# Sequence changes in a minibinder against a phage tail assembly protein

The target surface covered here combines two helical faces with the short loop beside them. It offers greasy patches, several positively charged side chains and, in the loop, acidic residues with exposed backbone. The target is a phage tail assembly protein from Paracoccaceae, and the binder is a minibinder of 82 residues. All structures and binding effects described below are computed predictions; none has been measured.

Target sequence: MFKLKKNATFLHDVPVQWPVDEIDGKGGFEEVTLKTRYRVLDAETLRMHDDLMSEHGQNAFLRAAIVGFPAVVDDDGQPVPDDDALFDRILGLTFCRVPLLRTYQAAMTGARAKN

Starting binder sequence: MSEAARRFFEELARRYREGEGDISEDFERRILEFARRHGIDVEDLAEEMKEYIKGKGPFLRMVLQNSFYFALLEDRRERARQ

Computed backbone of the complex, before any changes:
């Protein structure tokens, strides 16, 4: 039975390139996983986000498309509360925005081919 | 908007509708190749894309804008290496 759910969500692992020390001309980034809960946006909501070529528009879009980050831990390995403060911290990291956009696009277009 | 650019955007739209390939990586590559082949600045091609997507469905608008943004980032990175 197909059930039409308001505010359907789904989980995806988002590969993020985290900056690290460059040693002997090598390094510079470490790939880490940011587990992200997204919303299935409907066409009406998506139309309201018609400026996806700017940081401001992209951030507004991600605030609509993301429920939260349920698996973040601190330096001591303790869970970080999945709240608005965490959300703002993640979106404030410039190297997170593009991976979050890429992953949402892949998930919503159904084009998750083997790669 | 040039006829070549219009045909290019129509081809991207067709590929989106038919679900061909990994759209995110495929479209970024195609945008960069088209710009290089035709000697067009990626930023200028993006402005034509914005005109093309007027009146299109919201998912195609999202896909094309994201793909052009990713292509712009890669173009700038490649230019910084040169």
């Amino acid at each position: 039975m197909f059930k039409l759910k308001k505010n359907a969500t789904f989980l995806h692992d988002v590969p993020v390139q985290w900056p690290v020390d460059e040693i002997d001309g090598k390094g510079g980034f470490e790939e880490v996983t940011l587990k992200t809960r997204y919303r299935v946006l409907d066409a009406e909501t998506l139309r309201m986000h018609d400026d996806l070529m700017s940081e401001h528009g992209q951030n507004a879009f991600l605030r609509a498309a993301i429920v939260g980050f349920p698996a973040v831990v601190d330096d001591d390995g303790q869970p970080v509360p999945d709240d608005d403060a965490l959300f703002d911290r993640i979106l404030g990291l410039t190297f997170c925005r593009v991976p979050l956009l890429r992953t949402y696009q892949a998930a919503m277009t159904g084009a998750r081919a083997k790669n | 908007m040039s006829e070549a650019a219009r045909r290019f955007f129509e081809e991207l739209a067709r590929r989106y509708r038919e679900g061909e390939g990994d759209i995110s990586e495929d479209f970024e590559r195609r945008i960069l190749e088209f710009a290089r082949r035709h000697g067009i600045d990626v930023e200028d091609l993006a402005e034509e894309m914005k005109e093309y997507i007027k009146g299109k469905g919201p998912f195609l608008r999202m896909v094309l804008q994201n793909s052009f943004y990713f292509a712009l980032l890669e173009d700038r990175r490649e230019r910084a290496r040169q």

On the target, the site comprises helical residues from A43 to R47 and from E55 to F61, the loop D50 to M53, and a long helical stretch from R97 to R112. The binder covers it mainly with its helix 4. There, P58, F59 and M62 lie over the A43/L46 region, Q65 hydrogen-bonds to the loop backbone, and Y69 and F70 face the R97 to R102 stretch. From helix 2, E28 forms a salt bridge with target R102. Each trial changes the parent sequence, meaning the best design so far.

Trial 1. The mutation is F68M, in helix 4. The modelled interface holds level, and the parent sequence is unchanged. F68 packs against target M53, and so does M68. Both side chains are large and nonpolar, which probably explains why the exchange matters so little.

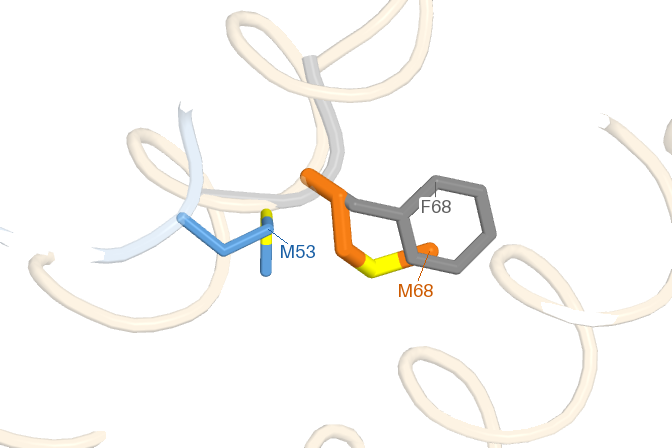
Close-up of F68M with target residue M53; the old side chain is gray, the new one orange and the target's residue blue. The close-ups each come from a single predicted structure, whose polar contacts are dashed; only those that persist from model to model count as bonds in the text.

Trial 2. F70L shortens a side chain near the end of helix 4. The modelled interface improves, and L70 enters the parent sequence. F70 touches target V98, L101 and R102; L70 keeps only the last two. Elsewhere, binder Y16 gains a hydrogen bond to R112 and S24 one to the backbone of R102, while M62 loses Y104 and V63 loses Q105. The new polar contacts may contribute, but the contacts do not settle the cause.

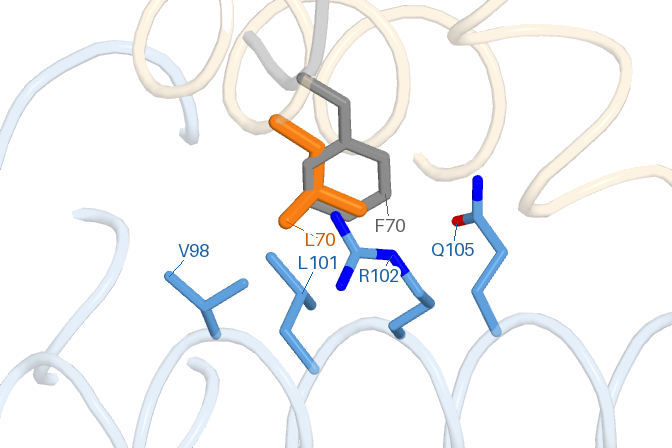
Close-up of F70L with target residues V98, L101, R102 and Q105.

Trial 3. N66I replaces a polar side chain with a nonpolar one in the middle of helix 4. The mutation is expected to help, and I66 is carried forward. N66 hydrogen-bonds to target Q58 and packs against L101, whereas I66 packs against L52 and Q105. M62 regains Y104 and L73 reaches V98, although S24 and R61 each lose a hydrogen bond to the target's backbone. The likely reason is that a nonpolar side chain suits this largely buried position better.

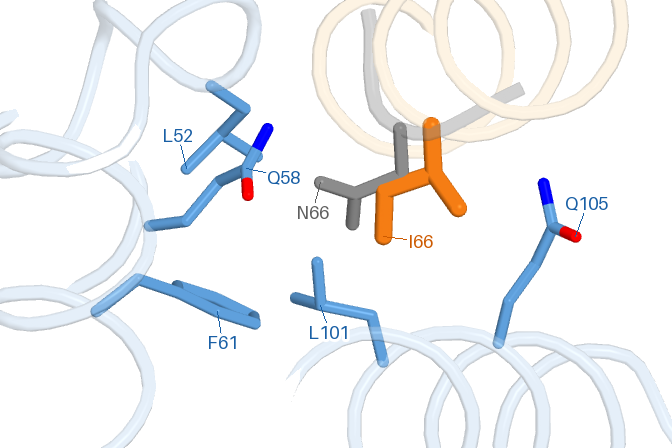
Close-up of N66I with target residues L52, Q58, F61, L101 and Q105.

Trial 4. At the neighbouring contact position in helix 4, M62I exchanges a flexible side chain for a branched one. The modelled interface deteriorates sharply, so M62 stays. I62 still meets target L52 and F61 and adds L46, but loses Y104; F59 also lets go of A43. Since the M62 contact with Y104 was also absent in the improved design of trial 2, its loss cannot account for so large a drop, which the contacts leave unexplained.

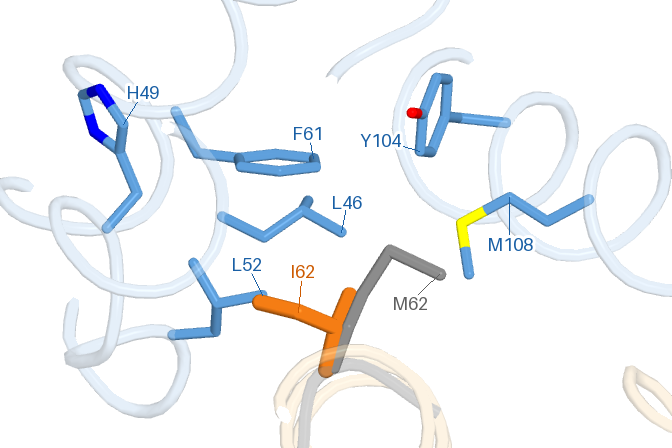
Close-up of M62I with target residues L46, H49, L52, F61, Y104 and M108.

Trial 5. Four mutations arrive together: E28D/V63Y/S67N/F68W. The combination is expected to hurt badly and is not kept. E28 gives up its salt bridge with target R102, as D28 makes no lasting contact. The backbone hydrogen bond from V63 to Q105 disappears, S67 loses its own hydrogen bond to Q105, and Q65 loses one to the backbone of D50. W68 still packs against M53. The shorter acid may fail to reach R102, but the damage cannot be divided among the four.

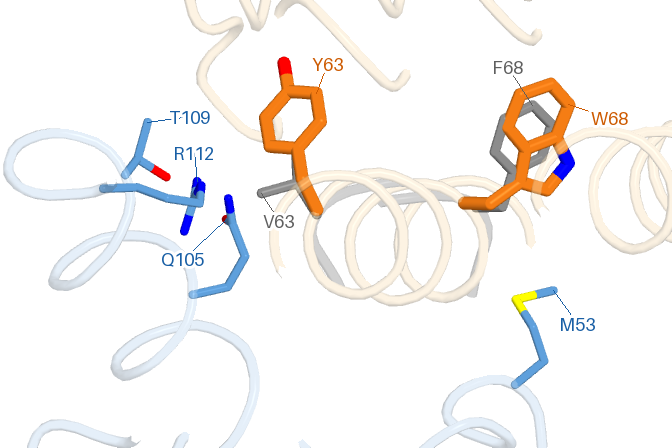
Close-up of V63Y and F68W with target residues M53, Q105, T109 and R112.

Trial 6. Another group, Y16L/I23V/K50L/G55D, is spread over helices 1, 2 and 3 and a loop. The modelled interface improves, and all four mutations join the parent sequence. Residue 16 stays at the margin near target T109, V23 keeps the contact of I23 with T109, and L50 still packs against M53. Residue 55 touches nothing on the target in either form. F59 shifts from A43 and L46 to M108 and T109. Leucine is a natural match for M53, but no single mutation can be credited.

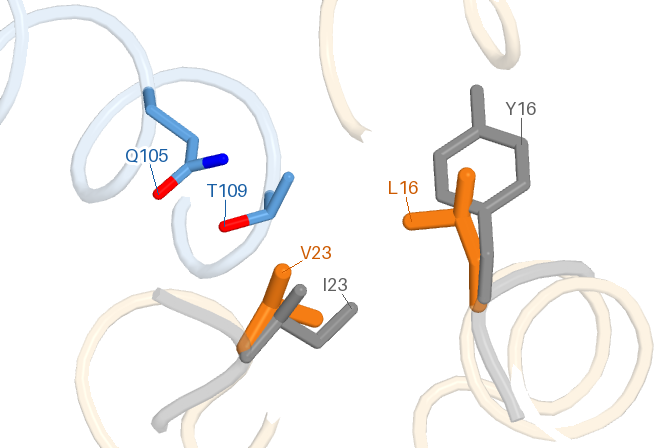
Close-up of I23V and Y16L with target residues Q105 and T109.

Trial 7. Y69F removes one hydroxyl group from helix 4. The predicted binding is essentially unchanged, and Y69 remains. Y69 packs against target M53 and Q58 and hydrogen-bonds to R97. F69 loses the hydrogen bond and M53, keeps Q58, and gains V98 and L101. The added nonpolar contact may offset the lost polar one.

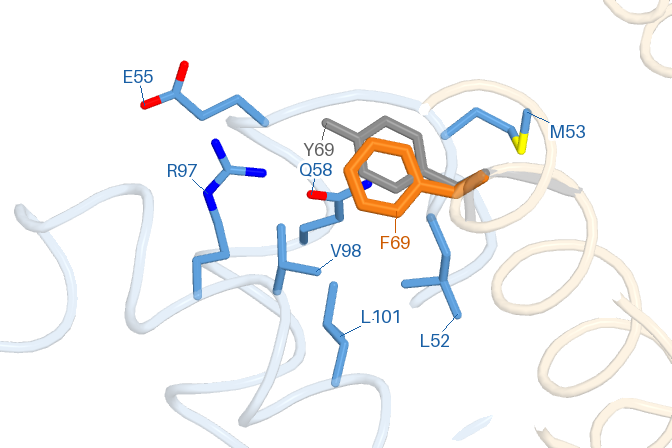
Close-up of Y69F with target residues L52, M53, E55, Q58, R97, V98 and L101.

Trial 8. L70F restores the starting residue at position 70, now in the newer parent sequence. The prediction barely moves, and L70 stays. L70 packs against target R102 alone; F70 recovers V98 and L101 as well, while L50 loses M53. The gain seen in trial 2 therefore seems to depend on the surrounding sequence, and is not a general preference for leucine over phenylalanine.

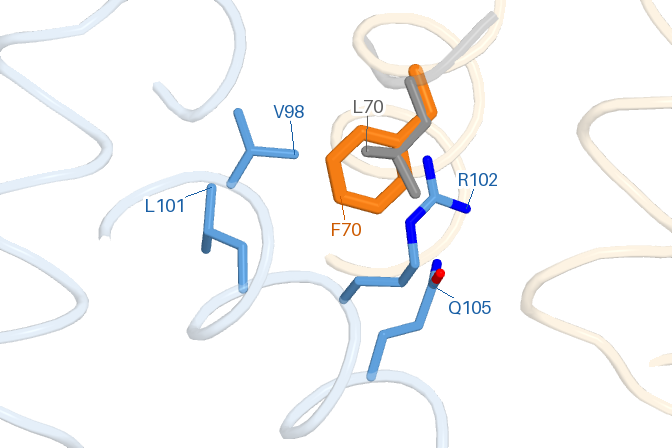
Close-up of L70F with target residues V98, L101, R102 and Q105.

Trial 9. I66K places a positive charge in the middle of helix 4. A large deterioration is predicted, and I66 is retained. I66 packs against target L52 and Q105; K66 instead hydrogen-bonds to Q58 and lies against F61. M62 loses Y104, and L73 loses V98. Burying a charge among nonpolar groups is costly, which probably outweighs the new hydrogen bond.

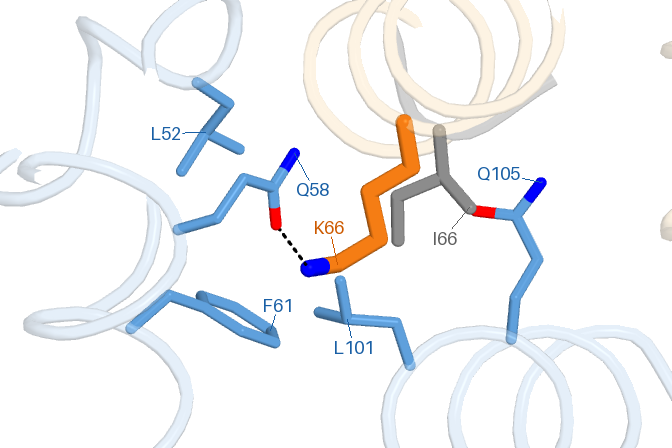
Close-up of I66K with target residues L52, Q58, F61, L101 and Q105.

Trial 10. L16N/E28L/P58A/Y69W alters helices 1, 2 and 4 at once. The modelled interface is far worse, and the parent sequence stands. Before the change, E28 pairs with target R102, P58 packs against A43, L46 and R47, and Y69 contacts M53, Q58 and R97. Afterwards the model no longer places the binder reliably, so new contacts cannot be read. Losing the negative charge opposite R102 is a plausible factor, but the four effects remain entangled.

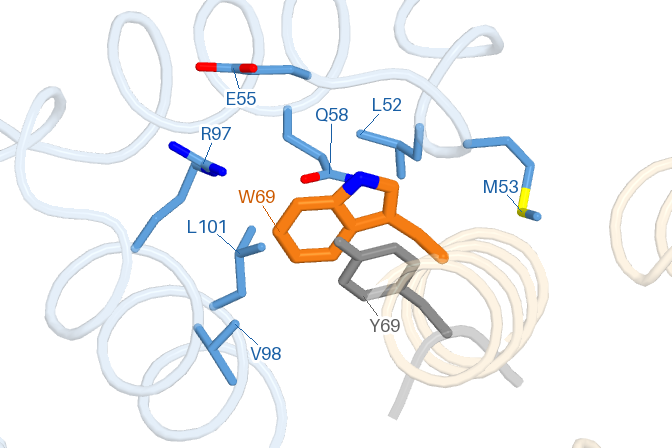
Close-up of Y69W with target residues L52, M53, E55, Q58, R97, V98 and L101.

Trial 11. Q65Y puts an aromatic ring against the target's loop. It is expected to hurt, and Q65 is kept. The side chain of Q65 hydrogen-bonds to the backbone of target D50 and L52; Y65 retains only the D50 bond, though it packs more widely, over D50 to M53. L50 loses M53, while M62 and I66 both lose L52. The extra packing apparently does not repay the lost hydrogen bond and neighbouring contacts.

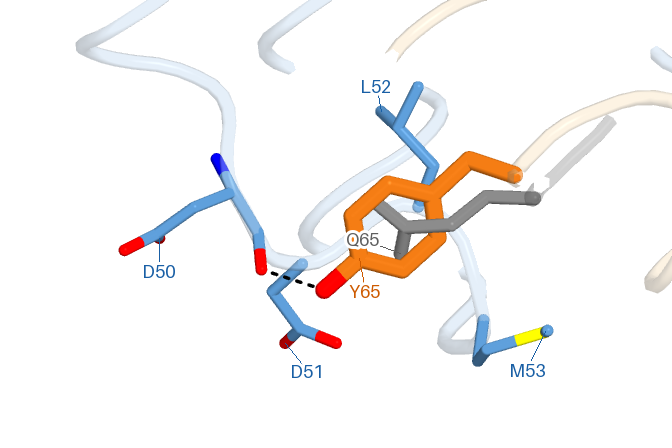
Close-up of Q65Y with target residues D50, D51, L52 and M53.

Trial 12. Q65G strips the same position of its side chain. Here too the modelled interface deteriorates, and Q65 survives. Both hydrogen bonds to the target's loop vanish, and G65 only grazes L52 and M53. Y69 gains a hydrogen bond to Q58 but loses M53, and L73 loses V98. Glycine has no side chain with which to replace the amide of glutamine, the probable cause of the loss.

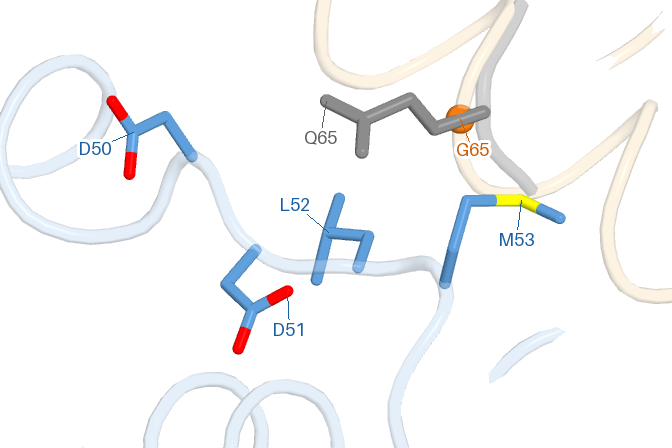
Close-up of Q65G with target residues D50, D51, L52 and M53.

Trial 13. The set A46K/P58Y/R61N/L70W touches helices 3 and 4. It is predicted to weaken binding greatly, and none of it is adopted. K46 gains target M53, and Y58 trades A43 and R47 for F61 and a hydrogen bond to the backbone of H49. R61 loses its salt bridge with D50, and W70 meets V98 instead of R102. The whole binder shifts, and the salt bridge from E28 to R102 is lost too. Missing charge pairs probably contribute, in unknown proportion.

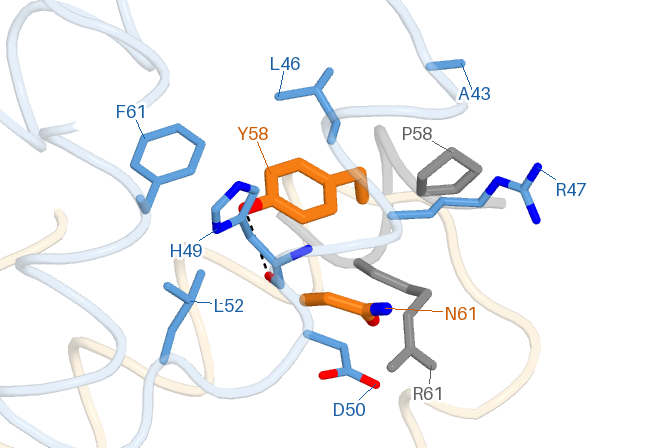
Close-up of P58Y and R61N with target residues A43, L46, R47, H49, D50, L52 and F61.

Trial 14. R17A trims a long charged side chain from helix 1. The computed effect is negligible, and R17 remains. R17 comes only marginally near target R112, and A17 makes no lasting contact. With so little interaction to lose, a neutral result is unsurprising.

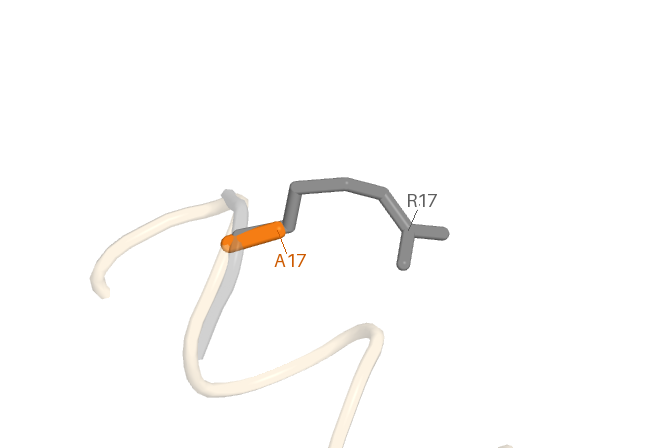
Close-up of R17A, where no target residue is close enough to be drawn.

Trial 15. V23I/L50R/P58I/R61N combines changes in helices 2, 3 and 4. The modelled interface deteriorates, and the parent sequence is retained. I23 still packs against target T109, and I58 keeps A43, L46 and R47. R50, however, hardly meets M53, and N61 lacks the salt bridge with D50, while S24 gains a hydrogen bond to Q105. The lost charge pair and the charge placed beside M53 are likely contributors, though not separable.

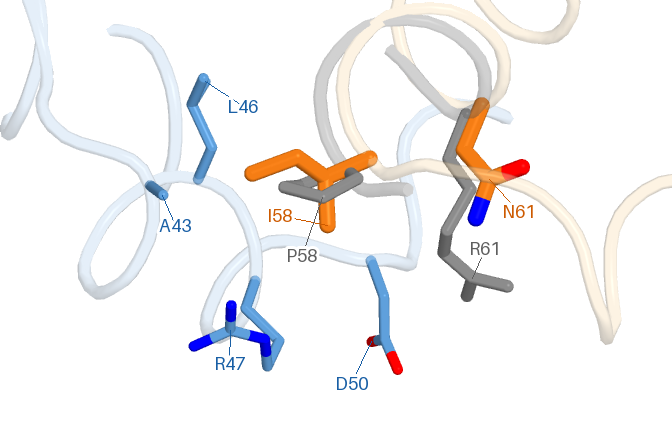
Close-up of P58I and R61N with target residues A43, L46, R47 and D50.

Trial 16. F68Y adds a hydroxyl group to the ring at position 68. The prediction is again level, and F68 stays. Y68 packs against target M53 just as F68 does. M49 joins that contact, while L50 and Y69 leave it. The retained aromatic packing probably explains the tolerance.

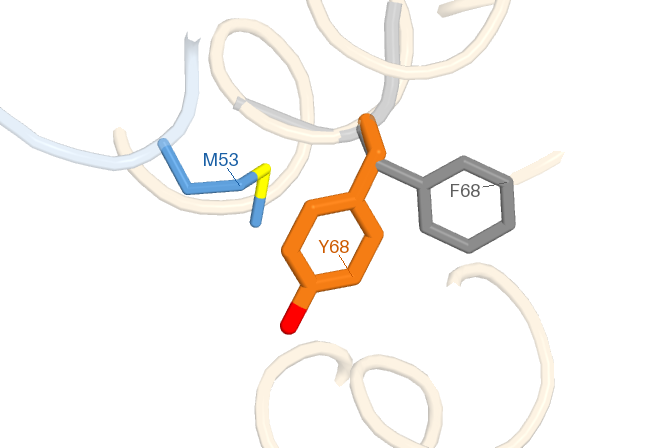
Close-up of F68Y with target residue M53.

Trial 17. L70V shortens the side chain at position 70 further. Predicted binding stays about the same, so L70 is kept. Both residues pack against target R102; V63 gains Q105, and L73 loses V98. The two side chains are similar in character, which fits the small effect.

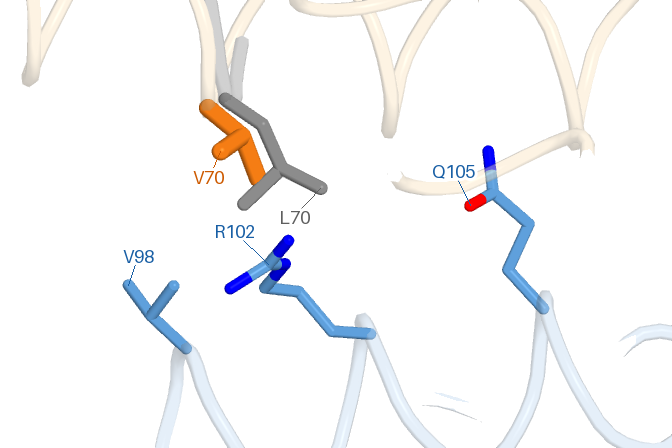
Close-up of L70V with target residues V98, R102 and Q105.

The best design is thus the parent sequence left by trial 6, which carries Y16L/I23V/K50L/G55D/N66I/F70L and is predicted to bind far better than the starting sequence.

Final binder sequence: MSEAARRFFEELARRLREGEGDVSEDFERRILEFARRHGIDVEDLAEEMLEYIKDKGPFLRMVLQISFYLALLEDRRERARQ

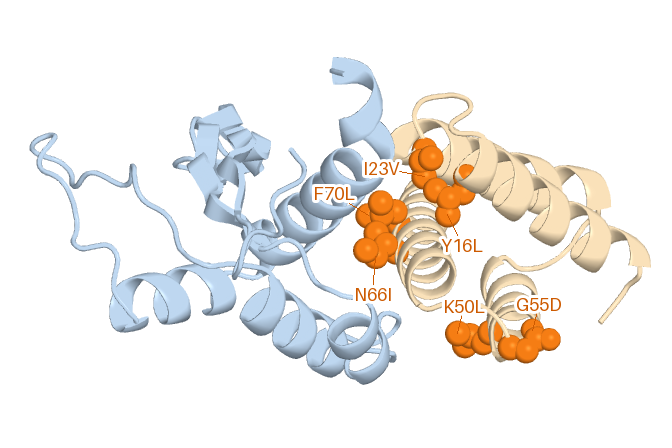
The whole final complex, with the target pale blue, the binder pale orange and the side chains that differ from the start shown as orange spheres.

What this target wants, according to the predictions, is a helix 4 that is nonpolar at its centre and polar where it meets the loop. Position 66 favors isoleucine over asparagine and strongly disfavors lysine. Position 62 favors methionine; even isoleucine is expected to cost much. Position 65 favors glutamine, whose side chain hydrogen-bonds to the backbone of target D50 and L52, and neither a larger ring nor a bare glycine replaces it.

Other positions are more forgiving. Position 68 accepts phenylalanine, methionine or tyrosine against M53, and position 69 accepts tyrosine or phenylalanine. Position 70 tolerates leucine, phenylalanine or valine in the final background. Tryptophan at any of these three appears only in failed combinations, so its own effect is unknown.

The charge pairs of E28 with R102 and R61 with D50 are worth keeping: every combination that removes either is predicted to do worse, though none isolates the cause. The same doubt covers P58, whose replacements all came in losing groups. Leucine at position 50 is a reasonable partner for M53, but its benefit is likewise unproven alone. The predictions favor avoiding a buried charge at position 66 and changes that sacrifice the glutamine's bonds to the loop.